# Side-chain preferences of a minibinder against a phage XkdN-like protein

An arginine stands out on the C-terminal helix of the phage XkdN-like protein, its long, charged side chain set among methionines, a leucine and an alanine. This protein was the target for a series of variants of a 94-residue minibinder. All structures and binding effects described here were computed, and none was measured.

Target sequence: MTQGFDEELESKEEEDKVVSLEEKKKRRPFAYWEVGGQTYKMKLTTQNICRLEDKFKTSLLNVLFGAGSVPPLSVMLTITQAAMLPYNHKIKYEGVQALFDKYCEEGGTQMTFMTDVFMEIYKVSGFFTEDQAEEMDKRLEEAKDQM

Starting binder sequence: SKDEKFAQKFINLMKKEKNFLESKMRDKFGDDGVDEVVDKMQDDLDELEDQILDNMDNRDEVKEIYSRFFLLAFLKYLKFVAKKEKEMAEEEAQ

Modelled complex:
């Protein structure tokens, strides 16, 4: 039924050997969350994307697009935990919840978390083209300027 | 009144955003499927306009309602773009 754990390990090794093409002025290869006086580095690996999609039983694009509103906080924090894990190896879901509590104490909301933290994970994790990510940045900045 | 003028500012910003996204979709992908997306954005706009008018005396709420519209409209725009790019890829594969 299920198979391919050794195949997944080999695929991961091949990804480590991928030759990087010269980048056209990419600004930020990682997403960052500044909270509690710390900066947390985030990016979804291919493996963690697949694990999340198995967990949610749908694509991560559908998680983002399928809600009629902002995704549930638990879903956003689960994806955020998965993005933090390669760089914060012991981070637990409870720890991410505590960071979100601090984020709100520092003036954050679920809406600003969605736009400033959660969407950045998608932008750097291969869900959008560079042009789409730049358009999102421009539109979000213009919206903030109107407020 | 000042509250009415403030609320109308954000209602106009919602209309401008919808029109901008409509224009971008048509310019990039033509008219096919755009009317359906724009109609859904208009439904959101109509609902949130009513909420703004019901809350004109609470400026923080008016701003929050505007932010919600902007996010909903932009996500619908991204969903449309993803759909059109998938359709183009499928057509080239044939």
């Amino acid at each position: 039924m299920t198979q391919g754990f050794d195949e997944e390990l080999e695929s991961k090794e091949e990804e480590d050997k991928v030759v990087s093409l010269e980048e056209k002025k990419k600004r930020r290869p990682f997403a960052y969350w500044e909270v509690g006086g710390q900066t947390y580095k985030m990016k979804l690996t291919t493996q963690n994307i697949c694990r999340l999609e198995d967990k949610f039983k749908t694509s991560l694009l559908n998680v983002l697009f399928g809600a009629g509103s902002v995704p549930p906080l638990s879903v956003m924090l689960t994806i955020t935990q998965a993005a933090m894990l390669p760089y914060n190896h012991k981070i637990k879901y409870e720890g991410v919840q505590a960071l979100f509590d601090k984020y709100c104490e520092e003036g954050g909301t679920q809406m600003t978390f969605m736009t400033d933290v959660f969407m950045e994970i998608y932008k750097v994790s291969g869900f959008f083209t560079e042009d789409q990510a730049e358009e999102m940045d421009k539109r979000l900045e213009e919206a903030k300027d109107q407020m | 009144s000042k509250d009415e003028k403030f609320a109308q500012k954000f209602i106009n910003l919602m209309k401008k955003e919808k029109n901008f996204l409509e224009s971008k979709m048509r310019d990039k992908f033509g008219d096919d499927g755009v009317d359906e997306v724009v109609d859904k954005m208009q439904d959101d706009l109509d609902e949130l306009e009513d909420q703004i008018l019901d809350n004109m005396d609470n400026r923080d709420e008016v701003k929050e309602i505007y932010s919600r519209f902007f996010l909903l409209a932009f996500l619908k725009y991204l969903k449309f773009v993803a759909k059109k790019e998938k359709e183009m890829a499928e057509e080239e594969a044939q």

Each variant was compared with the parent sequence, the best design up to that point, and its mutations were carried forward only if it ranked higher. The starting design could not be placed on the target with confidence, so its contacts were unknown.

## The binding faces of the first and third helices

The first variant carried F20Q, which exchanged an aromatic ring in the binder's first helix for a polar amide. It was predicted to leave binding about the same. Q20 only grazed the target's arginine, R139, apparently too little to matter.

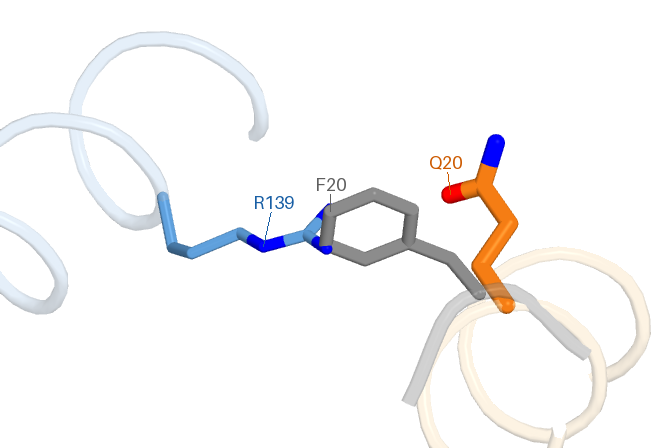
F20Q beside target R139, with the old side chain in gray, the new one in orange and the target residue in blue. In every panel, a dashed line is a polar contact in that particular model; the discussion ignores those that don't recur across predictions.

In the third helix, Y66H replaced a tyrosine with a smaller, more polar ring. The mutation was expected to hurt binding. This variant also lacked a reliable placement, so no contact could explain the result.

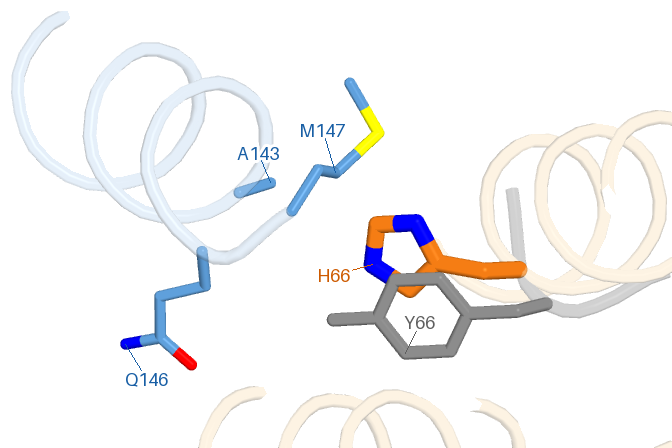
Y66H with target A143, Q146 and M147.

E17Y put an aromatic residue in place of a glutamate in the first helix, and was predicted to impair binding. The lost negative charge may have mattered, although the complex remained too uncertain to show how.

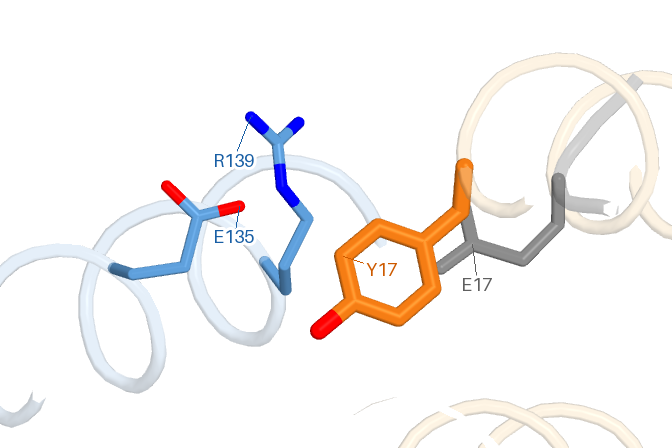
E17Y with target E135 and R139.

F70V shortened a phenylalanine in the third helix to a compact, branched side chain. It was predicted to improve binding greatly, and the variant became the parent sequence. The binder's V70 rested against target R139, L140 and A143. The ring had probably been too bulky for this surface, whereas valine could cover it and still let the helices approach closely.

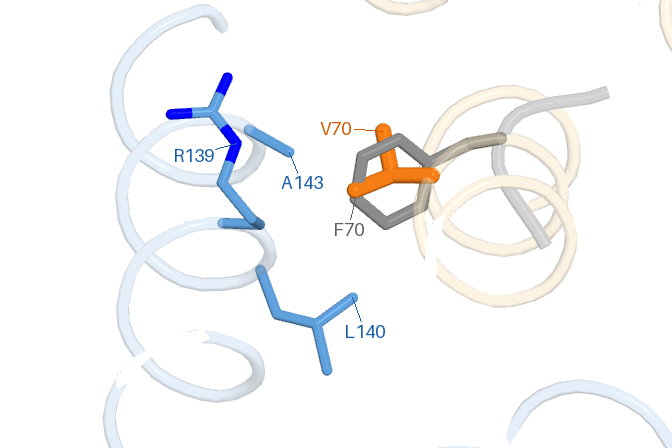
F70V with target R139, L140 and A143.

## The middle of the third helix and the flanks of the site

One turn along, F74L altered a residue that had lain against target E135, M136 and R139. The mutation was predicted to be advantageous and was retained. L74 kept M136 and R139 but traded the charged E135 for the nonpolar L140. Nearby, binder L71 reached target M111, binder L75 reached M114, and binder L78 moved from Q132 to M136. The smaller leucine seemed to let the whole helix settle onto more hydrophobic partners.

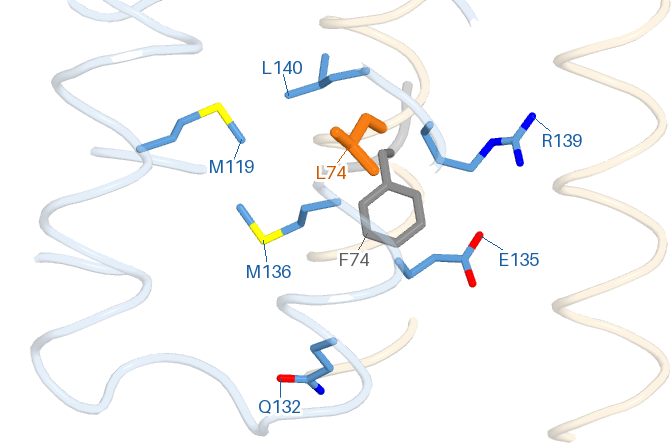
F74L with target M119, Q132, E135, M136, R139 and L140.

The next variant combined F10T and Y77N. Binder F10 had contacted target M147, while Y77 had only brushed target E135. The pair was predicted to be highly damaging. T10 still met M147, but N77 had no stable partner. Binder F6, V70 and L75 gained contacts, while K24, L71 and L74 lost theirs with target E135, M111 and M136, respectively. Removing both rings may have disturbed the seating of the helices, though neither mutation could be blamed individually.

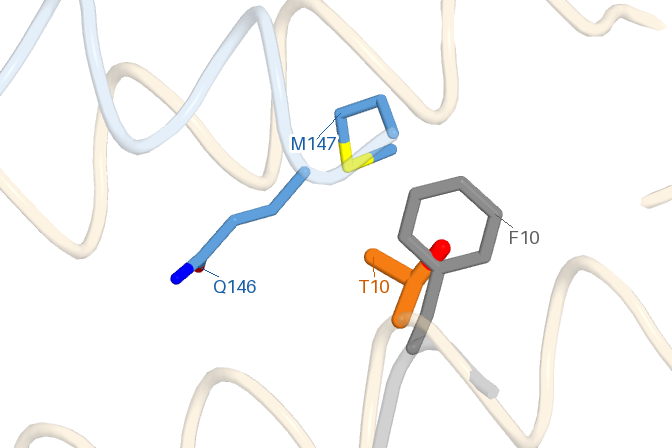
F10T with target Q146 and M147.

K9L replaced a lysine that had lightly touched target Q146, and was expected to hurt binding. L9 made no lasting contact with the target. The mutation probably left a hydrophobic group exposed where a charged one had been well solvated.

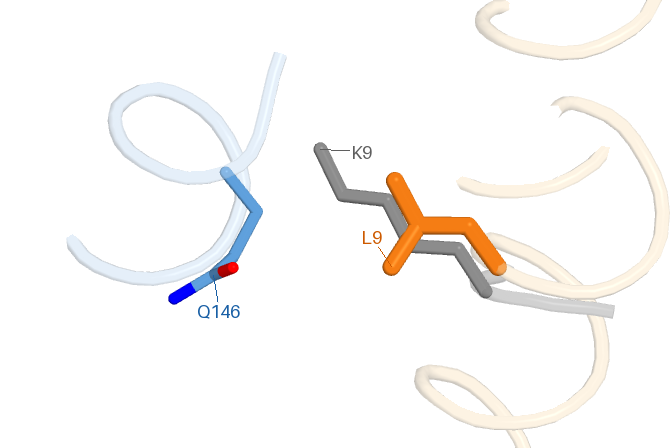
K9L with target Q146.

K79G removed a side chain that had leaned on target F65. This was predicted to impair binding. G79 scarcely reached the ring, suggesting that the lysine's hydrocarbon stem had provided useful cover. Glycine may also have destabilized the helix.

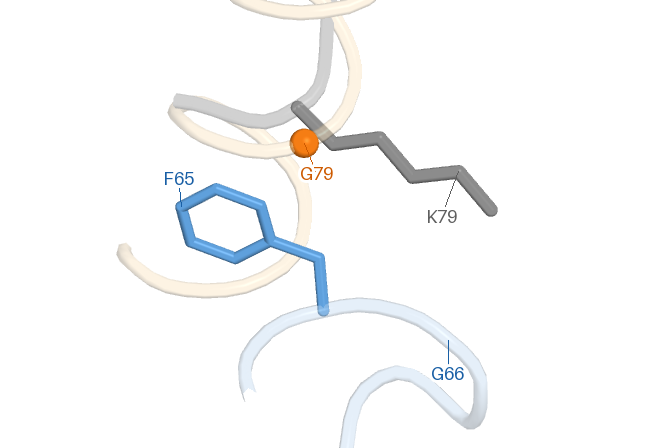
K79G with target F65 and G66.

## Around the target's C-terminal helix

F20I and S67M were introduced together. In the parent sequence, F20 lay against target R139, and S67 made only glancing contact with target M111 and M147. The variant was predicted to improve binding, and both mutations were carried forward. I20 stayed on R139, while M67 extended to target A143 and K144, plausibly filling space that serine had left open. Binder L21 and Y77 gained contacts with R139 and E135, respectively, although binder K24 came near the similarly charged target K138. This variant alone could not apportion the gain.

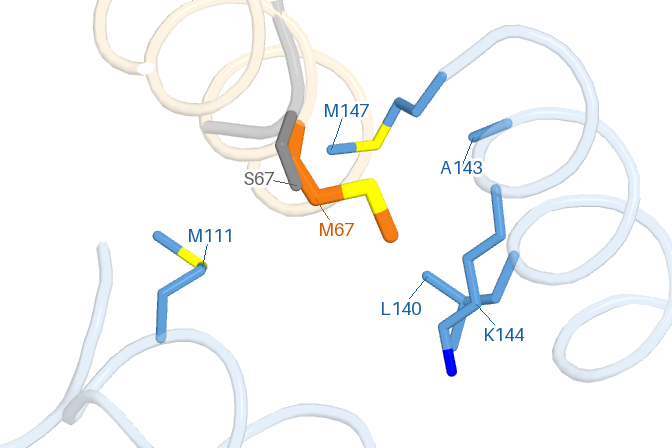
S67M with target M111, L140, A143, K144 and M147.

Another pair, I20M and E64S, changed the isoleucine on target R139 and a glutamate at the fringe of target M111. Together they were expected to hurt binding severely. M20 still contacted R139, but binder L21 no longer did, and S64 had no consistent partner. Looser packing around the arginine or the loss of a helix-favoring glutamate could have contributed, but these modest contact changes did not explain so large an effect.

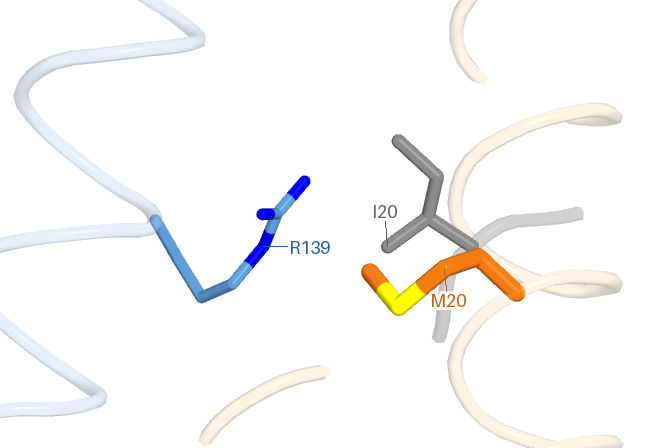
I20M with target R139.

E17F replaced the glutamate that formed a salt bridge with target R139. The mutation was predicted to be strongly damaging. F17 lay against R139 and A143 but could not balance the arginine's charge. Binder K24 lost its own salt bridge with target E135 and moved against the positive R139, while binder I20 lost contact with that arginine. A new contact between binder F10 and target M147 did not compensate. Taken with E17Y, the result suggested that position 17 was better served by a negative charge than by aromatic surface.

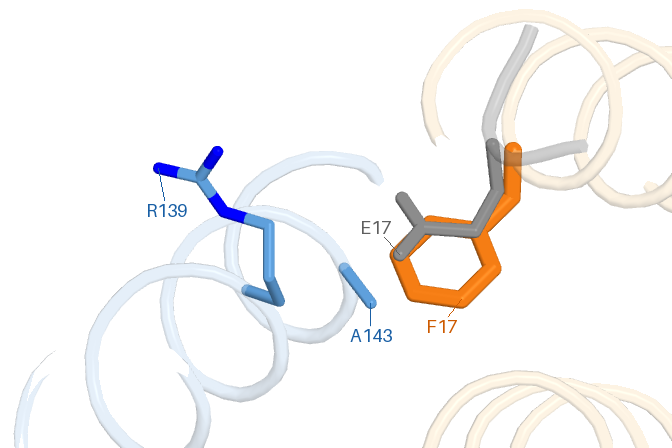
E17F with target R139 and A143.

## The third helix along target F65, S69 and M111

R68V and L72F changed residues that had rested on target M111 and on S69 in a target loop, respectively. The combination was predicted to impair binding. V68 and F72 kept the same partners, so the contacts offered no clear explanation. Valine's low helix propensity and crowding of the loop by the ring were both possible causes.

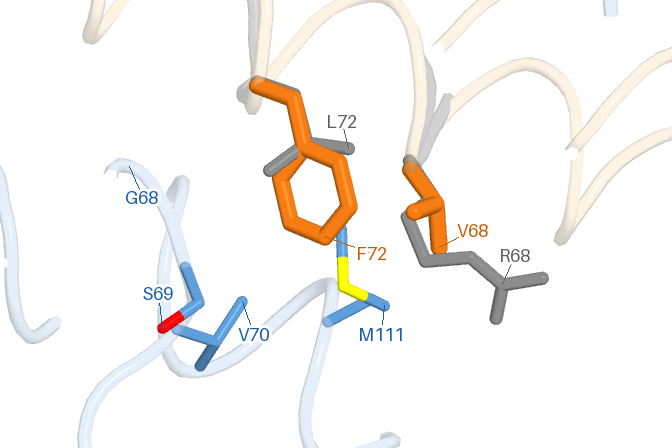
R68V and L72F with target G68, S69, V70 and M111.

Farther along the helix, A82I enlarged an alanine that had just reached target Q132. It was expected to help binding and entered the parent sequence. I82 nestled against target L61, F65 and F128, probably burying a hydrophobic patch that alanine had been too short to cover.

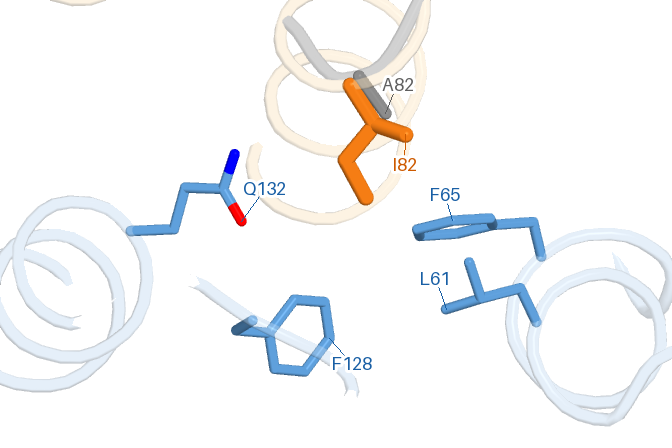
A82I with target L61, F65, F128 and Q132.

## Packing against target R139 and the methionines

I20F restored the original phenylalanine where isoleucine had been contacting target R139. The reversion was predicted to be tolerated, with no clear gain, and I20 was kept. F20 also lay on R139. Binder K63 gained a hydrogen bond to the backbone of target M147, while binder L21 and Y66 lost contact with R139 and M147, respectively. Because the two residues were about equivalent at position 20, the earlier gain from F20I with S67M most likely came from the methionine.

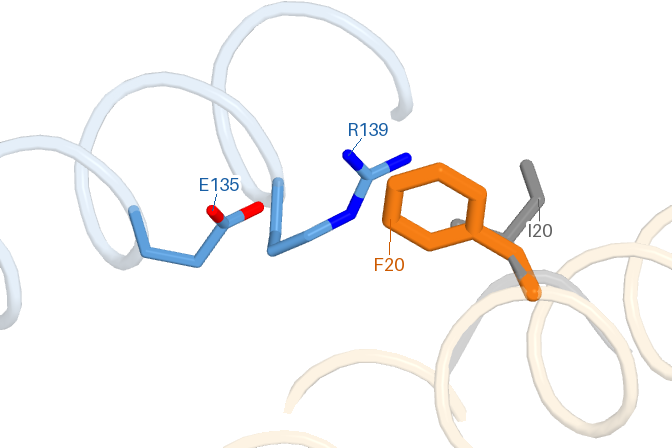
I20F with target E135 and R139.

L71F changed a leucine surrounded by target M111, M114, T115 and M119. Predicted binding hardly changed, so the parent sequence stood. F71 retained M114 and M119. Binder M67 picked up M111 and binder L78 picked up Q132, while I82 lost target L61. The flexible methionines seemed to accommodate the ring, with gains and losses roughly cancelling.

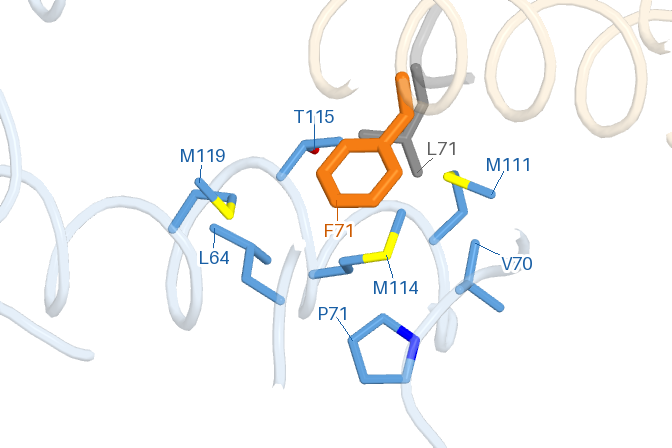
L71F with nearby target residues, including M111, M114, T115 and M119.

R68M substituted an uncharged side chain for the arginine lying along target M111. It was expected neither to help nor to hurt appreciably and was not adopted. M68 kept M111 and also reached the target's V70. The positive charge thus appeared dispensable, at least when the replacement was long and flexible.

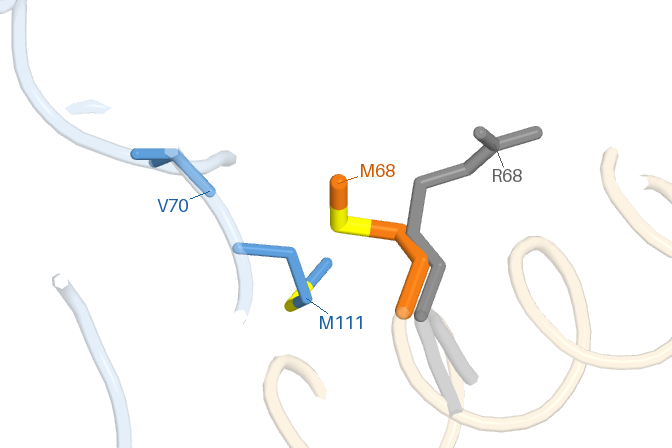
R68M with target V70 and M111.

## The interface as a whole

The best design overall carried F20I, S67M, F70V, F74L and A82I. It was predicted to bind far better than the starting design, and its interface was modelled with confidence.

Final binder sequence: SKDEKFAQKFINLMKKEKNILESKMRDKFGDDGVDEVVDKMQDDLDELEDQILDNMDNRDEVKEIYMRFVLLALLKYLKFVIKKEKEMAEEEAQ

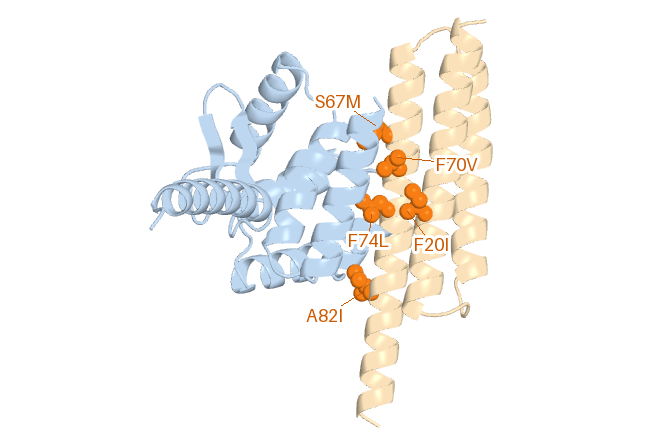
The final complex, with the target in pale blue, the binder in pale orange and the side chains that differ from the start as orange spheres.

The predictions favored an interface carried by a largely aliphatic face of the binder's third helix, with each side chain sized to its site. Against target M136, R139, L140 and A143, valine at 70 and leucine at 74 were preferred to phenylalanine. Elsewhere more reach was favored, with methionine at 67 meeting target A143 and M147 in the final model, and isoleucine at 82 meeting L61, F65 and F128. Binder L71 covered the methionine cluster, where phenylalanine was also accepted, and the unvaried L75 and L78 lay against target F65. The first helix supplied complementary charges, pairing E17 with target R139 and K24 with target E135, while position 20 accepted isoleucine or phenylalanine.

The predictions disfavored aromatic residues at 17, 70 and 74, glycine at 79 and leucine at 9. They also weighed against F10T with Y77N, I20M with E64S, and R68V with L72F, although these were assessed only as pairs. Overall, they favored a closely fitted hydrophobic helix, flanked by an acidic partner for the target's arginine.